# Minibinder variants against ribonuclease P protein component 4

The target was ribonuclease P protein component 4 from Methanobacteriaceae.

Target sequence: MINIALERMEILFQRAEEEFALHPQRSHRYVEMSRKIATKYNLKMPSSWRGRFCRNCHSFLKPGANCQVRLKDSMVNIKCMECGEIMRKPYIKEKKAKRRNKIESRTFQKGTDA

Starting binder sequence: TIEDLMEALFEKDLELDDLKFGIKKVKKKKKKGKKGKIKELKEKLKDVAKELKELIKELEKELKKAKKKGGNSKLVKEVKKLIRIVKKYI

Co-folded model of the target and the binder:
């Protein structure tokens, strides 16, 4: 039952990602369904999908579309544009700072063109 | 569409799961009066399970059409996995 519950949650998140571009409300509903399963079985949300849903409004989050991802003070700040909630988590890949800086430069330059 | 059927299947799967939990909660209560409630919930469970099986048949029909067109094999794999999971749960 628990393994089945985890598989159901994983499929829900995979579908949420695939359908977000054309059906964002369906993606948000899939996050809510996954939350119901997690609560019912006393499970944590899939760790691979952490930061891909809002902890406050439970919307599915796609970076660059309905959320903003920023690196500040060795923290990843994820701002949900649906409700304004800011989620923070530690960034532990400091050894790959050169690759991370390249990614930040692209995101920063794109954000300043407006 | 397959995506619409998958959403409907997830909704009914959750409804079935809620009914199963409801039956467990009623069985934990004191004995008097619970036989009628359990019978009612089991009848609803049968109806939802029948609806789930019908949705699975519709989804399998649409899956056949998608395979015939040579379309999205990733979606086909996901649908098959979901059907297997739901059938085990019924």
């Amino acid at each position: 039952m628990i393994n089945i519950a985890l598989e159901r949650m994983e499929i829900l998140f995979q579908r949420a990602e695939e359908e977000f571009a054309l059906h964002p409300q369906r993606s948000h509903r899939y996050v809510e369904m996954s939350r119901k399963i997690a609560t019912k079985y006393n499970l944590k949300m899939p760790s691979s999908w952490r930061g891909r849903f809002c902890r406050n409004c439970h919307s599915f989050l796609k970076p660059g579309a309905n959320c903003q991802v920023r690196l500040k003070d060795s923290m990843v700040n994820i701002k949900c544009m649906e409700c304004g909630e800011i989620m923070r988590k530690p960034y532990i890949k400091e050894k790959k700072a050169k690759r991370r800086n390249k990614i930040e430069s692209r995101t920063f330059q794109k954000g300043t063109d407006a | 569409t397959i995506e619409d059927l998958m959403e409907a299947l997830f909704e009914k799967d959750l409804e079935l799961d809620d009914l199963k939990f409801g039956i467990k909660k009623v069985k934990k209560k004191k004995k008097k009066g619970k036989k009628g409630k359990i019978k009612e919930l089991k009848e609803k469970l049968k109806d939802v399970a029948k609806e789930l099986k019908e949705l699975i048949k519709e989804l399998e029909k649409e899956l056949k059409k998608a395979k015939k067109k040579g379309g999205n094999s990733k979606l086909v794999k996901e649908v098959k996995k979901l059907i297997r999971i739901v059938k085990k749960y019924i």

All structures and binding outcomes described here were predicted by computation, and none was measured.

## Charged contacts and the helix ends

The first variant carried D18W/L75E. In the starting binder, D18 on helix 1 formed a salt bridge with target K40, and L75 on helix 3 grazed target R15. The variant was predicted to be a far worse binder than the start, which remained the running best. It could not be placed reliably on the target. Trading a charge pair for a bulky ring may have hurt, but neither change was tested alone.

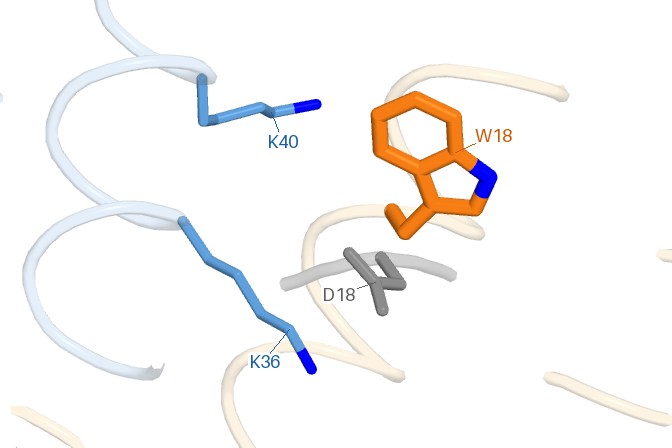
D18W beside target K36 and K40, with the old side chain gray, the new one orange and target residues blue. Throughout, dashed lines are the polar contacts of just the one model drawn; the text counts only contacts that most of the models share.

F21Y/I85Y changed binder F21, which lay against target K40 and Y41, and I85, which lay against target E7 and R8. The prediction marked it as a worse binder than the running best. Y21 kept only the K40 contact, while Y85 packed and hydrogen-bonded with target R8 and I4, bonding to the backbone of the latter. Binder K81 left target I11, and binder E78 came near the like-charged target E18. The larger rings may have shifted the fit.

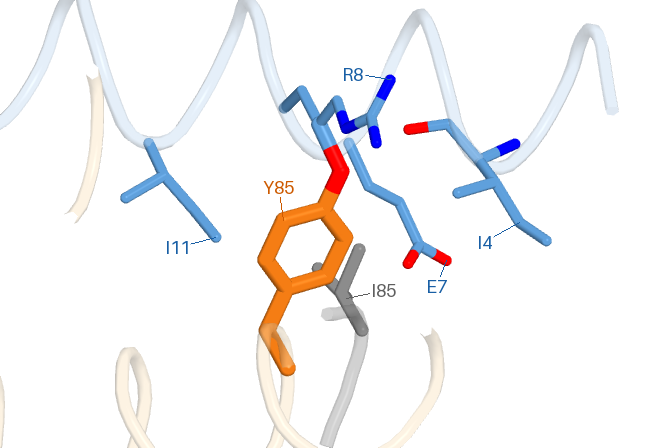
I85Y with target I4, E7, R8 and I11.

D4E/E7Q/D18E/K74Q altered the binder's salt bridges from D4 and E7 to target R26, from D18 to target K40, and from K74 to target E18. Carrying these changes, the binder was impaired in predicted binding relative to the running best. Q7 hydrogen-bonded to target R26 and still packed against R26 and Y30, but the other new side chains made only glancing contact. These charge pairs seemed to depend on side-chain length as well as charge.

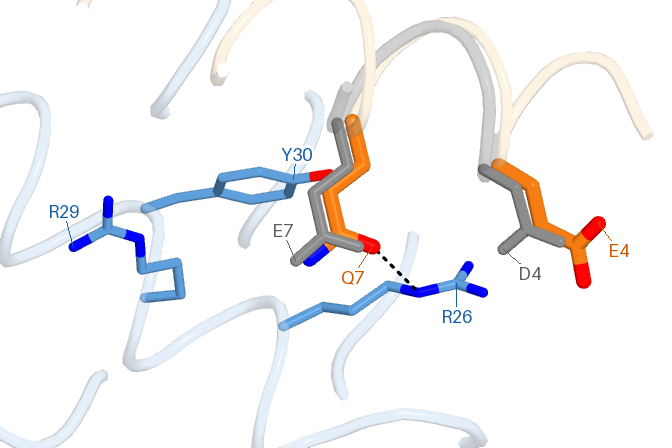
E7Q and D4E with target R26, R29 and Y30.

E7W/D18L replaced binder E7, which paired with target R26 and rested on Y30, and D18, the partner of target K40. The computed effect on binding was strongly negative. No dependable model of the complex emerged. Hydrophobic side chains probably suited these basic patches poorly, since they offered no countercharge.

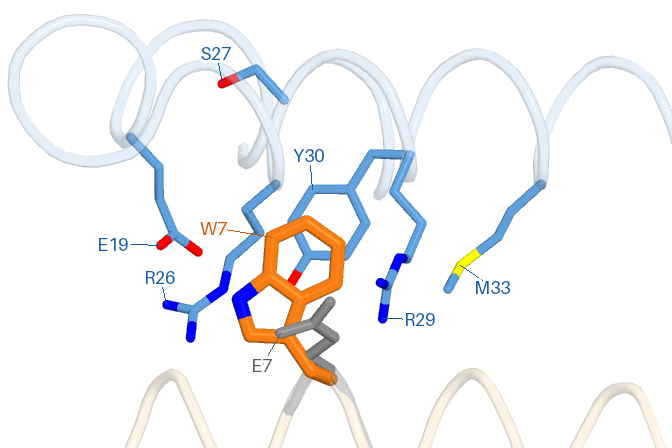
E7W laid onto the earlier design's pose, near target R26, R29, Y30 and M33.

F21I/K30M/L45K/Y89H changed binder F21, against target K40 and Y41, and Y89, which touched target M1 and hydrogen-bonded to Y41. Binder K30, in a loop, and L45, on helix 2, had no steady target contact. As far as predicted binding went, the set was detrimental. I21 reached only target K40, H89 made faint contacts, and M30 and K45 stayed off the interface. Binder D17 also lost its salt bridge to target K40. The smaller side chains may have covered the area around target Y41 less well.

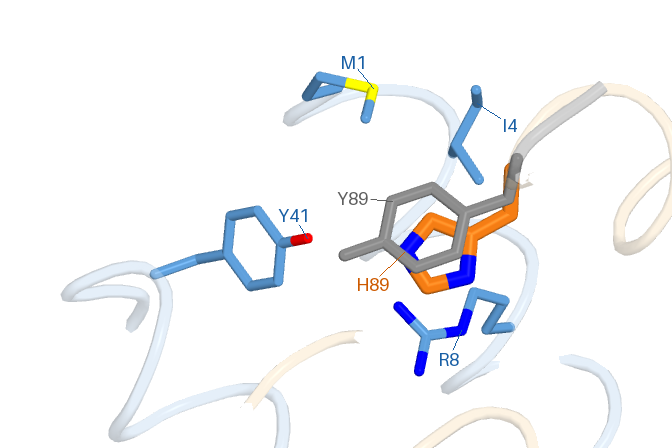
Y89H with target M1, I4, R8 and Y41.

## The middle of the interface and its rim

In M6I/L14V/K74R/E78T, binder M6 had rested on target R15, and L14 on target M33 and I37. Binder K74 and E78 had formed salt bridges with target E18 and R15, respectively. This variant was predicted to bind better than the running best and took its place, so all four changes were carried forward.

I6 still packed against target R15, V14 met target M33 and K36, R74 kept the bridge to target E18, and T78 hydrogen-bonded to target Q14. Binder Y89 gained target I4, while the bridges from binder E11 to target R29 and from binder D17 to target K40 disappeared. Removing an acid near target E18 may have helped, although no single change could be credited.

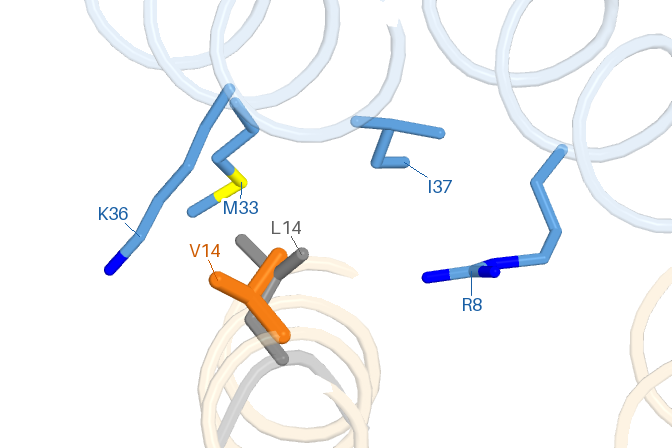
L14V with target R8, M33, K36 and I37.

E3H/D4E altered the start of helix 1, where binder E3 leaned on target E19 and D4 paired with target R26. It was scored by the prediction as a much worse binder than the running best. H3 hydrogen-bonded to target R15 and E19, but E4 only brushed target R26, and binder D17 switched its salt bridge from target R8 to K40. As in the earlier D4E variant, the longer acid appeared poorly placed to pair with R26.

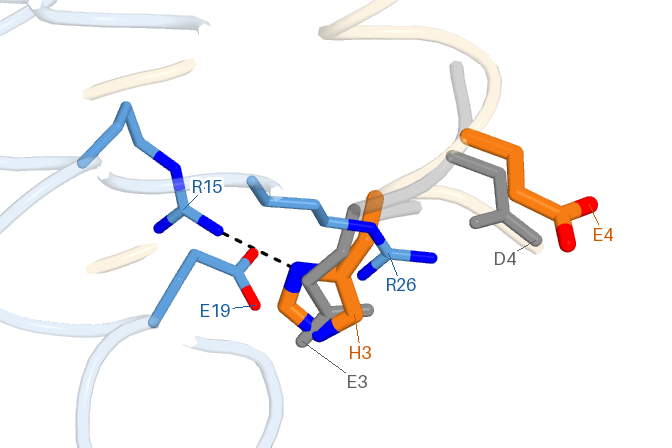
E3H and D4E with target R15, E19 and R26.

F10M/K20M/I85V/Y89Q changed binder F10, which nestled among target I11, L12 and M33, and K20, which had no stable partner. Binder I85 and Y89 both touched target I4 and R8, and I85 also met target E7. With these changes, the binder was greatly impaired in modelled binding. M10 retained only target L12, V85 lost target I4, Q89 hardly reached the surface and M20 made no lasting contact. Thinner hydrophobic packing was the likely cost, even though binder K88 picked up target I4.

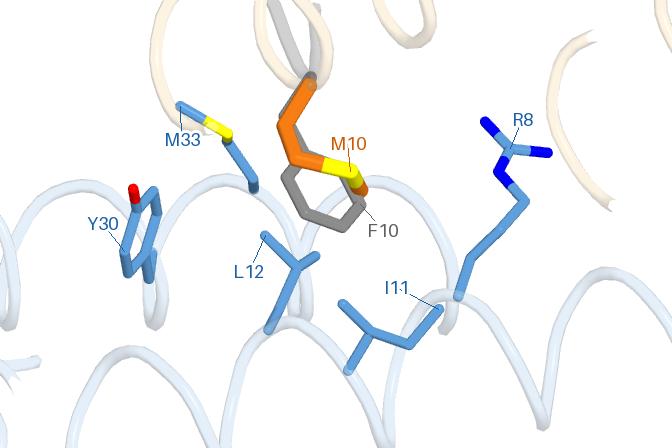
F10M with target R8, I11, L12, Y30 and M33.

## The binding face of helix 1

E7W/F10V/D17I/F21H ran along helix 1. Binder E7 had bridged to target R26 and R29 and contacted Y30, and F10 had covered target I11, L12 and M33. Binder D17 had paired with target R8 and hydrogen-bonded to Y41, and F21 had lain on target K40 and Y41. The expected effect on binding was strongly negative. The binder's position was too uncertain to assign contacts, plausibly because acids and hydrophobic packing were removed together.

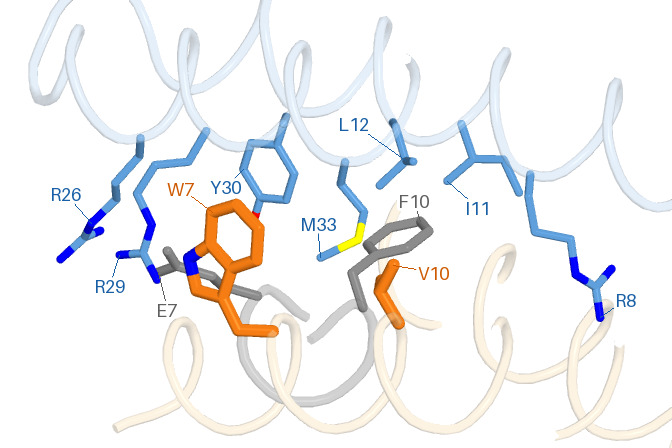
E7W and F10V with target I11, L12, R26, R29, Y30 and M33.

E7S/F10Y/E11L/F21M revisited binder E7, F10 and F21, with those same contacts, and included E11, which lay against target M33. For predicted binding, the combination was highly detrimental. It gave no trustworthy bound arrangement. Serine could not offset the target's arginines, and a tyrosine hydroxyl may have fitted the hydrophobic patch badly, but the effects could not be separated.

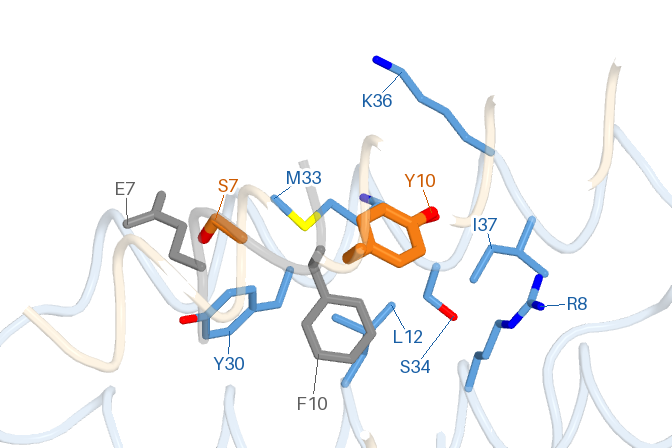
F10Y and E7S with target R8, L12, Y30, M33 and I37.

## Helix 3 and the neighbouring helix 1 contacts

D17S/L75R/L82R/I85R replaced binder D17, the partner of target R8 and Y41, and part of the helix 3 face. There, L75 skimmed target R15, L82 sat on target I11, and I85 met target I4, E7 and R8. The variant was computed to be a far worse binder than the running best. No reliable complex was obtained. The added arginines probably both removed nonpolar packing and repelled target R8 and R15.

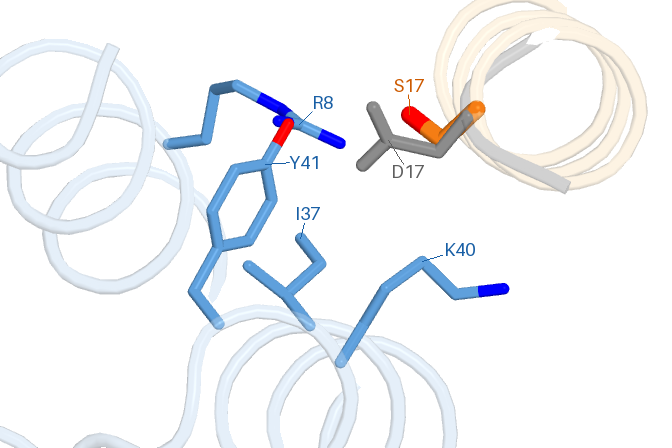
D17S laid onto the earlier design's pose, with target R8, I37, K40 and Y41.

E11L/F21L changed binder E11, beside target M33, and F21, against target K40 and Y41. The prediction classed it as a much worse binder. Its placement was unresolved, so contacts could not explain the result. Leucine may have been a poor substitute for the broad ring at position 21, or the acid at position 11 may have mattered on this basic surface.

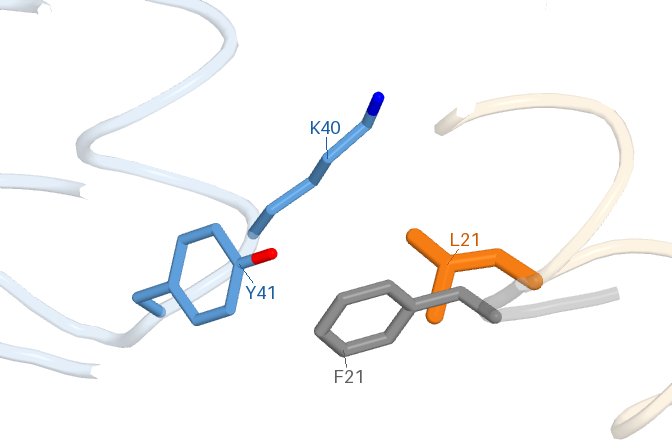
F21L with target K40 and Y41.

E54P/L75M/I85V/Y89N involved binder E54, on helix 2 and off the interface, L75, in light contact with target R15, and I85 and Y89, both against target I4 and R8. Carrying these changes, the binder was impaired in predicted binding. M75 settled onto target R15, but V85 lost target I4, and neither N89 nor P54 held a target contact. Binder F10 and V14 both left target M33. Lost packing was a likely cause, and proline may also have disturbed helix 2.

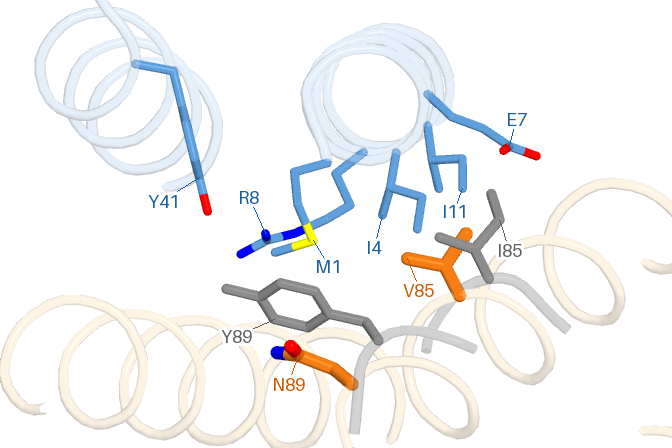
I85V and Y89N with target M1, I4, E7, R8, I11 and Y41.

## Around target R8 and M33

E7L/F10M/D17S/R74K changed the binder's salt-bridge partners for target R26 and R29 (E7), R8 (D17) and E18 (R74), along with F10 on target I11, L12 and M33. The modelled effect on binding was strongly negative. L7 kept packing but had no charge to pair, M10 lost target I11, S17 hydrogen-bonded to target K40, and K74 only grazed target Q14 and E18. A restored bridge from binder E11 to target R29 apparently did not compensate.

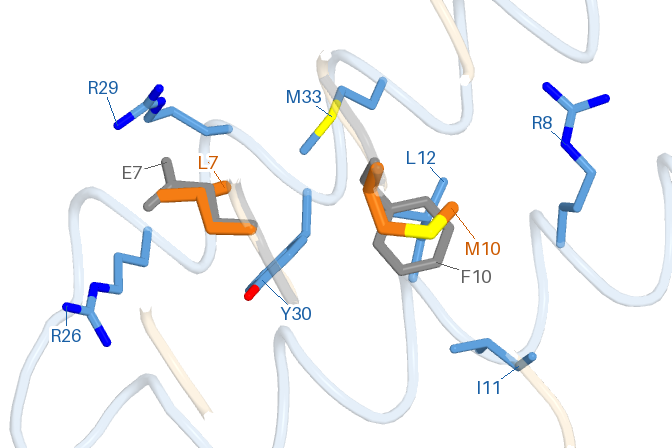
E7L and F10M with target I11, L12, R26, R29, Y30 and M33.

D13S/V14L replaced binder D13, which formed a salt bridge with target R8, and returned V14, against target M33 and K36, to leucine. As far as predicted binding went, the pair was beneficial, and it was carried forward as the running best.

S13 scarcely touched target R8, L14 kept valine's partners, and binder F10 gained packing against R8. Binder E7 lost its packing with target R26 and its backbone hydrogen bond with target Y30. The acid at position 13 may have been dispensable because binder D17 already paired with R8, and leucine may have filled its space more fully. Neither change was tested alone.

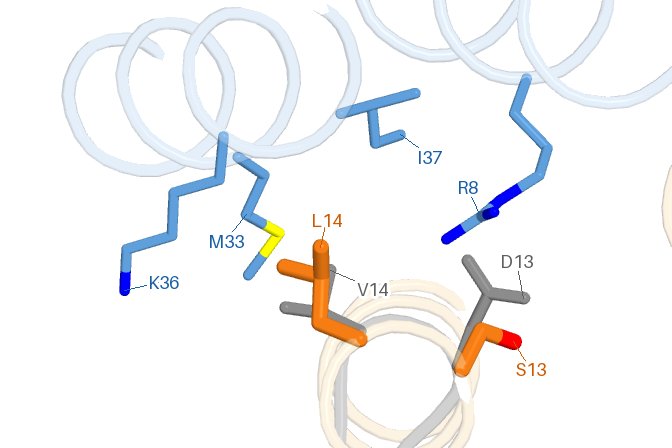
V14L and D13S with target R8, M33, K36 and I37.

I6P/D17T/T78I/L82F changed binder I6, on target R15; D17, bonded to target R8 and Y41; T78, lightly touching target I11, Q14 and R15; and L82, on target I11. The variant was predicted to be a far worse binder than the running best. It had no well-defined position on the target. Proline in helix 1, loss of the acid at position 17 and crowding by phenylalanine were all possible causes.

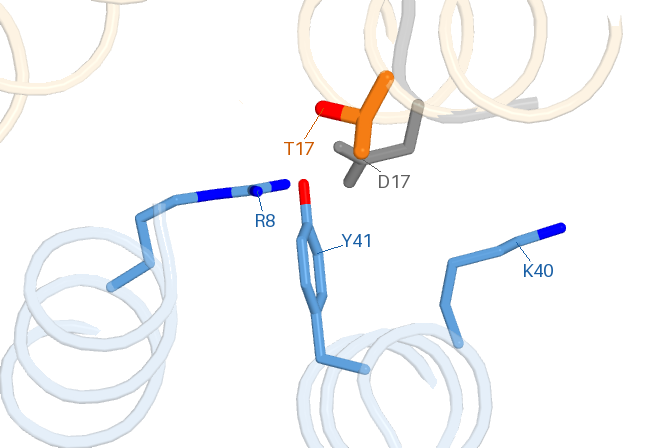
D17T laid onto the earlier design's pose, with target R8, K40 and Y41.

## The whole interface

The best design overall was the D13S/V14L variant, predicted to bind far better than the start and modelled with a confident interface. With position 14 back at leucine, its net changes were M6I/D13S/K74R/E78T.

Final binder sequence: TIEDLIEALFEKSLELDDLKFGIKKVKKKKKKGKKGKIKELKEKLKDVAKELKELIKELEKELKKAKKKGGNSRLVKTVKKLIRIVKKYI

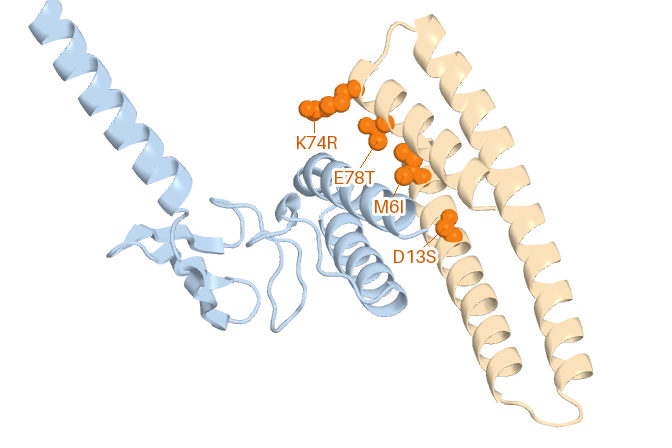
The final complex, with the target pale blue, the binder pale orange and side chains that differ from the start as orange spheres.

The predictions favored a hydrophobic centre edged by complementary charges, although every variant combined changes, so single-position preferences remained inferences. On helix 1, they favored phenylalanine at position 10 against target R8, I11, L12 and M33, and at position 21 against target K40 and Y41. Aliphatic side chains suited position 6, on target R15, and position 14, on target M33 and K36. On helix 3, binder L82 covered target I11, I85 covered target I4 and E7, and Y89 covered target M1, I4 and R8.

The favored charges were binder D4 for target R26, E7 for target R26 and R29, D17 for target R8, D18 for target K40, and R74 for target E18. Not every salt bridge appeared necessary, since small polar residues replaced acids at binder positions 13 and 78 in the improved variants. The predictions disfavored variants that neutralized the acids at binder positions 7, 11, 17 or 18, lengthened D4 or D18, replaced F10 or F21, shrank I85 or Y89, put arginines on the nonpolar face of helix 3, or introduced proline into a helix.